Mutations in a nanobody designed against a Bacteroidota coenzyme Q-binding protein COQ10 START domain-containing protein

Target sequence: MSQFFYQCTVGLPVDTIDLYQWLTSLSEADYQRFSSGHRAIGLCRTEDGEGMINVESIGGNLLVQHYTIVQKDRTALKLVSPRTDAYLFHLLKMKVGVEWRMSIRYRDEESCLFTCEIGVSYPNELLAMASRFVAGPYFISRHLNEEAPRFAQDIERKFRNW

Starting nanobody, numbered sequentially along the chain: QVQLQESGGGLVQAGGSLRLSCAASGRIFSIIKMGWFRKAPGKEREFVAAIFWRSGYSYYADSVKGRFAFSRDNAKNTVYLQMNSLKPEDTAVYYCVANAFGSYYTNRSDNVLYWGQGTQVTVSS

Predicted starting complex, target first:
Amino acid sequence: MSQFFYQCTVGLPVDTIDLYQWLTSLSEADYQRFSSGHRAIGLCRTEDGEGMINVESIGGNLLVQHYTIVQKDRTALKLVSPRTDAYLFHLLKMKVGVEWRMSIRYRDEESCLFTCEIGVSYPNELLAMASRFVAGPYFISRHLNEEAPRFAQDIERKFRNW
Amino acid sequence: QVQLQESGGGLVQAGGSLRLSCAASGRIFSIIKMGWFRKAPGKEREFVAAIFWRSGYSYYADSVKGRFAFSRDNAKNTVYLQMNSLKPEDTAVYYCVANAFGSYYTNRSDNVLYWGQGTQVTVSS
């Protein structure tokens, strides 16, 4: 499984934020503002509980993640999509596994540390090597570095007002 | 639109207790958190307590920690503030507040604050 991380400071006390509330309150317009590749987001029910479908483009490939939300804590989220649809150059369909984690933890009385993590798994080693050959990890990392700071900014804006 | 209706205010002697209620109606699905603010004569409006709508996690101003407790009745879309060990300095108009995400306007997705009309709490010595 390939792992990708982003981390930054959010200028709010950790006890004033609810990540689960933030995630499940995102509009499609919010989602689209976080990255030029973001197309659609929606809450759903799966056989395994509360879920979310995300549609996005990364490096010219369209992905449809079928997340189940497996950790729904105020300070920590984990979403898993073991059978993500990936459309390579809008032609070839394959399945990839995706994990999406977000967390906040105490930094000081006025701020917290936000971490966003993406894990990707391929069906076999040949496809994993092919992904590395076409710079797949670079495009995933670039996408994370685009979207994750915008998550943090949106969290700060939405939870700051009283 | 979210509408808030407070109740439970009144007159109580120092050391006594009151329970404030705030019933929410309208676009309740948009609520991020509920809170209480208070305004005493000659003072600025101050934060008292908040509760997150989905998680139920609550947090408090230092002046009321250990004395006030927040709770929520999901079936009634109502939040409660149990106020114990009341002091004369707790005398104020208490306002219920909802912080809710706004409409899908293209330029902004700003949160909106909805305020109740207030309920008087008076603590006599």

All structures and binding effects described here are computed, not measured, and may be mistaken.

Design 1. Y57→F was predicted to leave binding about unchanged. In the nanobody's CDR2, Y57 had rested against target D15 and R74, whereas phenylalanine kept only the R74 contact. The hydroxyl therefore seemed dispensable in this setting. The starting design remained the reference.

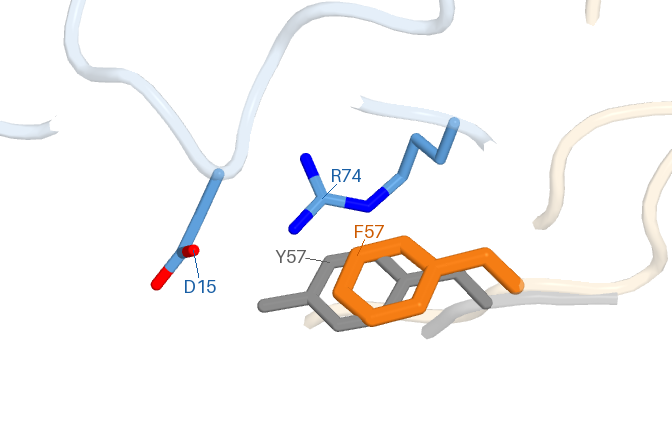
Y57→F beside target D15 and R74, with the old side chain in gray, the new one in orange and target residues in blue. Only one of the repeated predictions is pictured each time, with dashes for its possible hydrogen bonds; some don't hold up in repeat predictions, and the text doesn't count them.

Design 2. F52→L brought a large predicted gain. The CDR2 phenylalanine had touched target T16, I17, D18, R74 and F159, of which leucine retained T16 and R74. Although some neighboring contacts were lost, nanobody K33 gained hydrogen bonds to the target backbone at T16, R160 and W162. The smaller side chain may have let the surfaces settle so that this lysine could reach backbone carbonyls. This design became the reference.

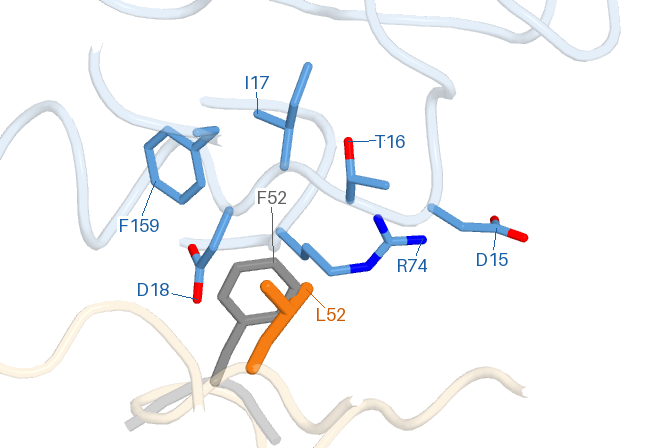
F52→L among target D15, T16, I17, D18, R74 and F159.

Design 3. I31→Q + I32→N + Y59→R was predicted to bind far worse. In CDR1, the I31 backbone had bonded to target Q21, and I32 had lain against target K158 and F159. CDR2 Y59 had contacted target D15, T16 and W162. Replacing these hydrophobic and aromatic groups with polar ones plausibly weakened the packing, but the variant had no reliable pose in which to check this.

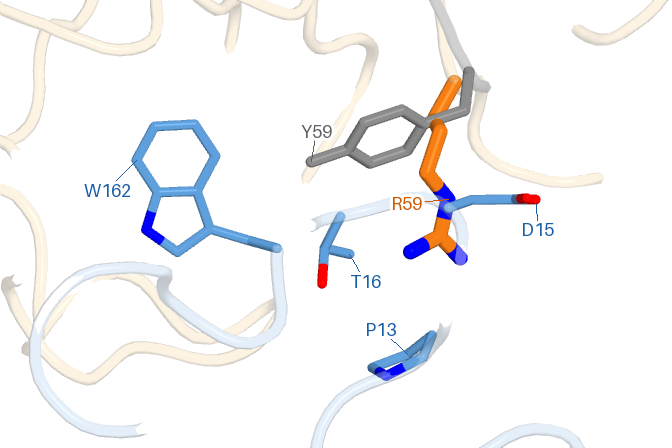
Y59→R overlaid on the reference pose, near target P13, D15, T16 and W162.

Design 4. L52→H + Y104→N + R108→W was predicted to be tolerated, ranking about level with the reference. Histidine hydrogen-bonded to the target T16 backbone but gave up the contact with target R74. In CDR3, W108 leaned on target R33 and N104 grazed target S27 and E28. The pose shifted and nanobody K33 lost its bonds to target T16 and W162, so gains and losses may have canceled. The mutations were not kept.

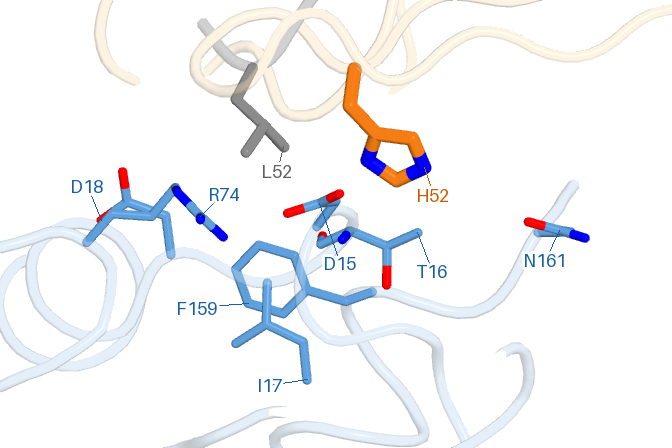
L52→H with target D15, T16, I17, D18, R74, F159 and N161.

Design 5. I31→V + G35→S + F101→Y ranked far lower. Valine preserved the backbone bond to target Q21, while serine lost the faint contact of CDR1 G35 with target W162. In CDR3, Y101 kept target S25 but not K158. Nanobody F47 also left target W162, and K33 lost its bonds to target T16 and W162. A disturbed fit around the tryptophan was a possible cause, though no mutation was isolated.

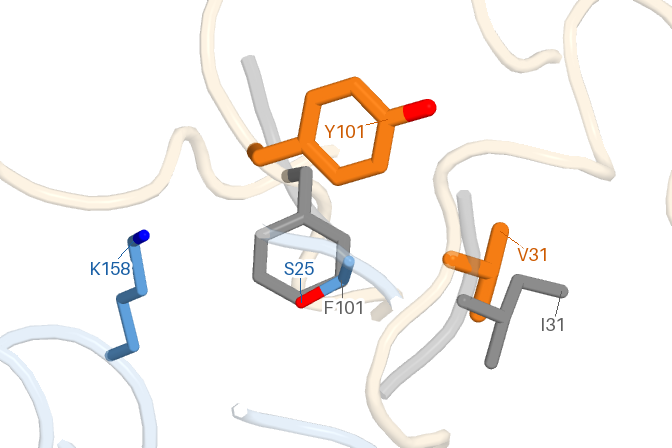
F101→Y and I31→V, shown with target S25 and K158.

Design 6. I32→Q + Y57→D + N107→W was predicted to be strongly damaging. No dependable complex was obtained. In the reference, I32 had packed against target K158 and F159, Y57 had hydrogen-bonded to target D15, and the CDR3 N107 backbone had bonded to target R33. An aspartate near D15 could be repelled, and glutamine might suit the F159 surface poorly, but both explanations remained conjecture.

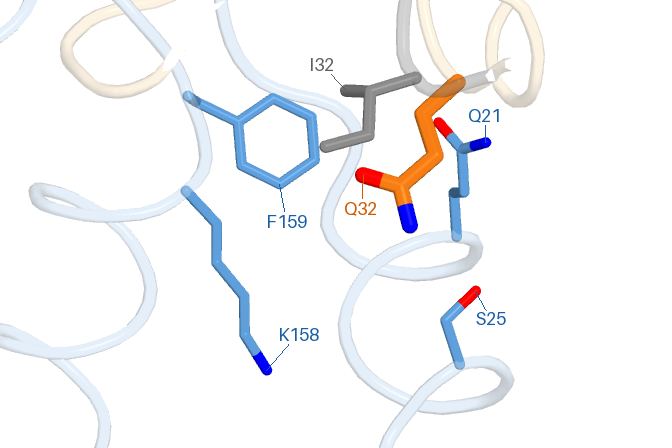
I32→Q superimposed on the reference pose, with target Q21, S25, K158 and F159.

Design 7. A large predicted loss followed G35→Y + N99→D + S109→Y. The model again could not place the nanobody with confidence. G35 had lain at the edge of target W162, CDR3 N99 had bonded to target K158 and R160, and CDR3 S109 had lightly touched target S27, D30, R33, R157 and K158. Tyrosines may have been too bulky for sites that had held such small residues.

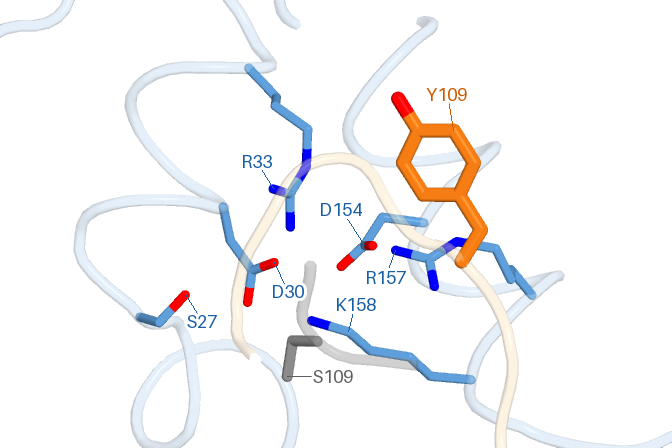
S109→Y placed on the reference pose, among target S27, D30, R33, D154, R157 and K158.

Design 8. L52→Q + F101→L + R108→P was predicted to weaken binding greatly. Like histidine before it, Q52 bonded to the target T16 backbone and left target R74, while nanobody K33 lost its bonds to target T16 and W162. L101 kept its predecessor's contacts and added target Q21, and P108 only brushed target S27. Because design 4 had tolerated similar losses, the contacts did not fully explain the decline.

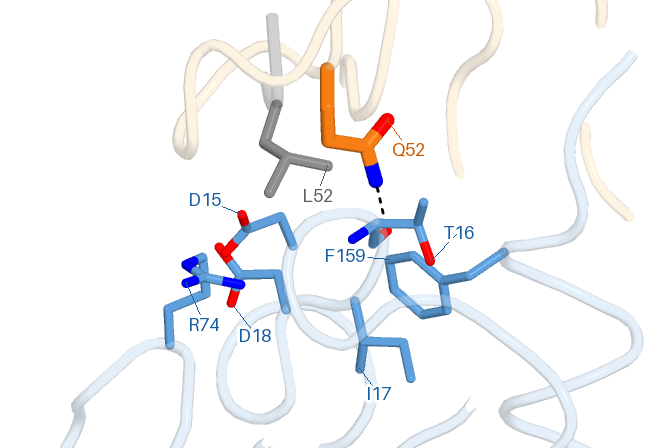
L52→Q near target D15, T16, I17, D18, R74 and F159.

Design 9. Y57→S + N107→R + D110→E was predicted to bind worse. Serine lost the tyrosine's hold on target D15 and scarcely reached target R74, and R107 had no lasting contact. Despite keeping the negative charge, E110 did not reproduce the salt bridge from CDR3 D110 to target R157, suggesting that side-chain length mattered. Nanobody K33 also lost its bonds to the target backbone.

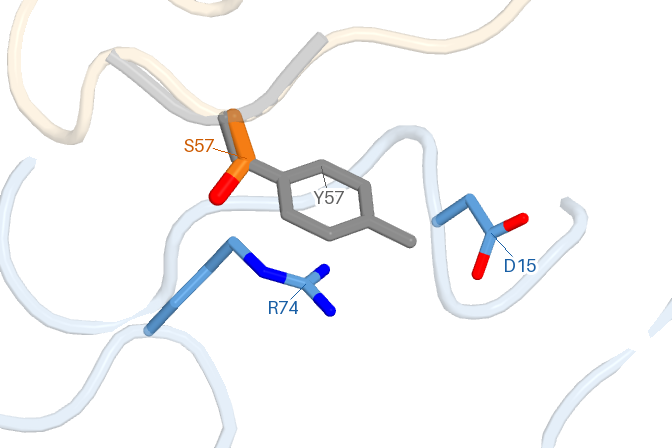
Y57→S beside target D15 and R74.

Design 10. Y57→D + R108→Y + L113→Y ranked much lower. D57 formed a salt bridge with target R74, and Y108 spread over target S25, S27 and D30. However, the D15 contact was gone, and CDR3 Y113 kept target W162 but not R160. Nanobody K33 and Y59 both lost bonds to the target W162 backbone. The new contacts apparently did not compensate.

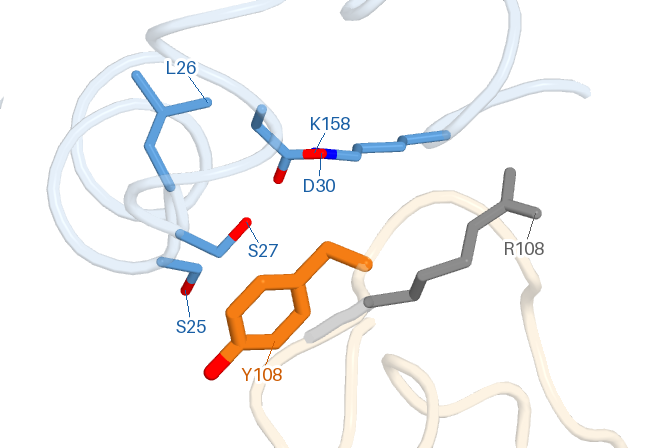
R108→Y with the reference nanobody laid onto the new pose, near target S25, L26, S27, D30 and K158.

Design 11. G35→K + F101→M + L113→Y produced a large predicted loss. K35 bonded to the target N161 backbone, but M101 lost target K158 and Y113 lost target R160. Nanobody K33 no longer bonded to target R160 or W162, nor lay against the tryptophan. Added bulk at positions 35 and 113 may have rearranged this region unfavorably.

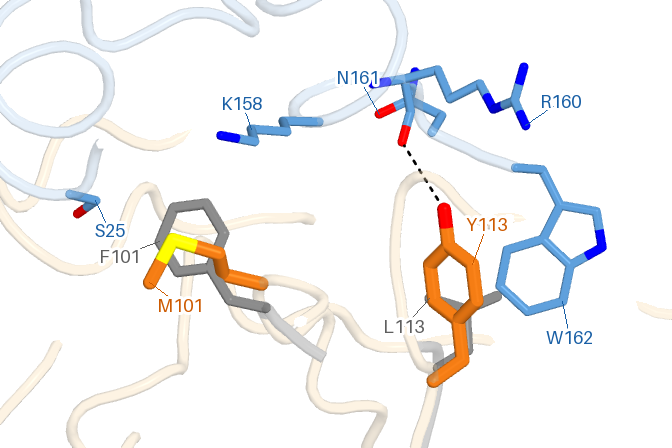
L113→Y and F101→M with target S25, K158, R160, N161 and W162.

Design 12. R54→L + N99→L + N111→P was predicted to strengthen binding. CDR2 L54 gave up the arginine's salt bridge with target D18 but stayed against target Y20 and Q21. L99 traded hydrogen bonds for packing on target F159, R160 and W162. CDR3 P111 likewise shed hydrogen bonds while still resting on target K158. Nonpolar contact may have served better than polar bonds that compete with water, and proline may have stiffened the loop. All three mutations entered the reference, with their separate contributions unknown.

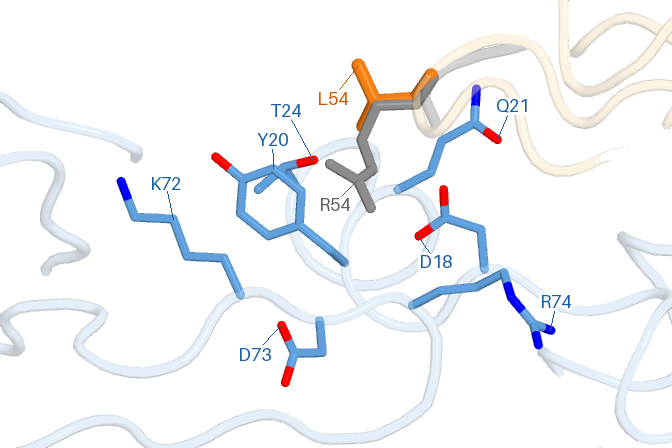
R54→L among target D18, Y20, Q21, T24, K72, D73 and R74.

Design 13. L52→F + Y59→G + P111→R was predicted to bind much worse. The restored phenylalanine touched only target T16, and glycine abandoned the tyrosine's contacts with target D15, T16 and W162. R111 bonded to the target backbone at K158, R160 and N161 but brought its positive charge close to R160. Lost packing, charge repulsion and the reversal of design 2 could each have contributed.

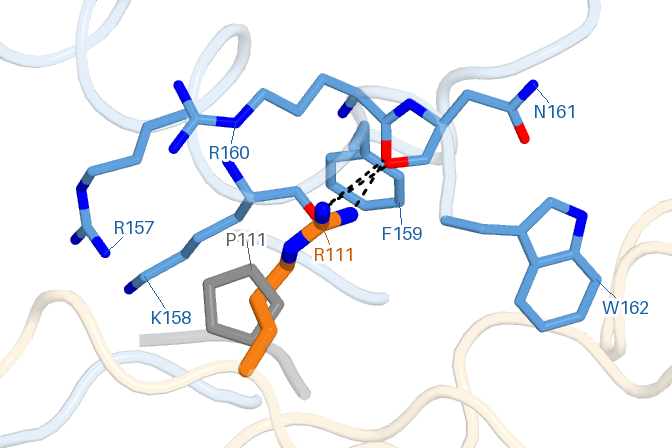
P111→R alongside target residues R157 to W162.

Design 14. F101→L + Y104→D + L113→V was predicted to be advantageous. L101 kept target K158 but released S25, D104 just reached target S27, and V113 left target W162 for a slight contact with R160. Elsewhere, nanobody I32 and L54 gained contacts with target Q21, and L52 reached target F159. The smaller CDR3 side chains may thus have helped the other loops seat, although F101→L had also appeared in the lower-ranked design 8. This design became the reference.

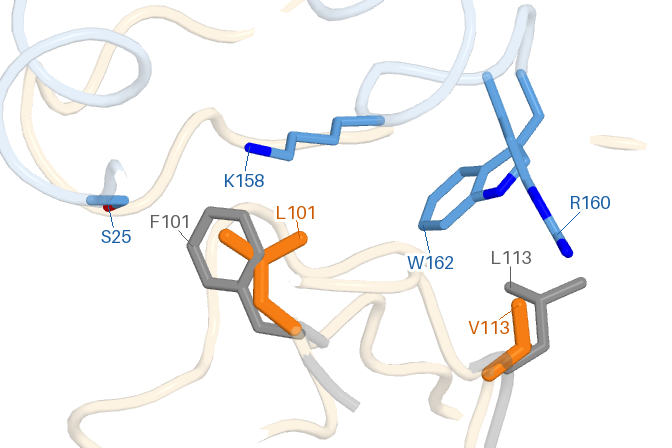
F101→L and L113→V with target S25, K158, R160 and W162.

Design 15. S55→R + L99→E + S109→N ranked far lower. CDR2 S55 had hydrogen-bonded to target D18, whereas arginine turned to target Y20 and K72. E99 bonded to target W162 but lost the packing on R160. N109 kept its backbone bonds to target D30 and R157 but exchanged the side-chain bond to D30 for one to target S25. Losing the serine bonds and placing a charge at a hydrophobic contact were plausible causes. The mutations were discarded.

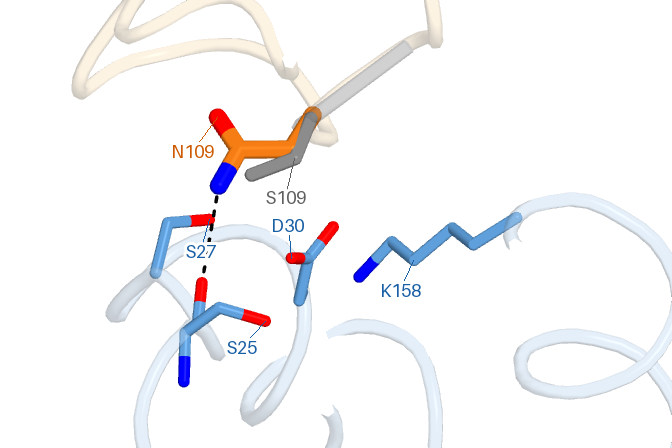
S109→N near target S25, S27, D30 and K158.

Design 14 was the best overall and was predicted to bind far better than the starting nanobody, with a confidently modelled interface. It carried F52→L + R54→L + N99→L + F101→L + Y104→D + N111→P + L113→V.

Final sequence: QVQLQESGGGLVQAGGSLRLSCAASGRIFSIIKMGWFRKAPGKEREFVAAILWLSGYSYYADSVKGRFAFSRDNAKNTVYLQMNSLKPEDTAVYYCVALALGSDYTNRSDPVVYWGQGTQVTVSS

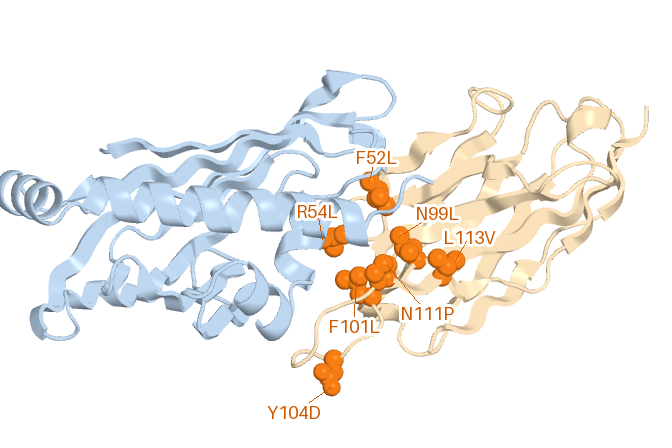
The final complex, with the target in pale blue, the nanobody in pale orange and side chains that differ from the start as orange spheres.

The predictions favored a largely hydrophobic seat for target W162, formed by nanobody F37, F47, A50, Y59, V97 and L99, with K33 alongside bonding to the target backbone at T16, F159 and R160. They also favored medium-sized nonpolar side chains nearby: I32 against target Q21 and F159, L52 against T16, R74 and F159, L54 against Y20 and Q21, and L101 and P111 against K158. The target's charged residues were met by an aromatic ring at nanobody position 57 (D15 and R74), serines at 55 and 109 (D18 and D30), and aspartate at 110 (R157).

The predictions disfavored phenylalanine at nanobody position 52, the only position where a single mutation showed a clear effect. Lower-ranked combinations also cautioned against polar residues at 32, anything larger than glycine at 35, loss of the ring at 57 or 59, acids at 99, arginine at 55 or 111, and tyrosine at 109 or 113. These warnings were less certain, because each mutation was accompanied by others.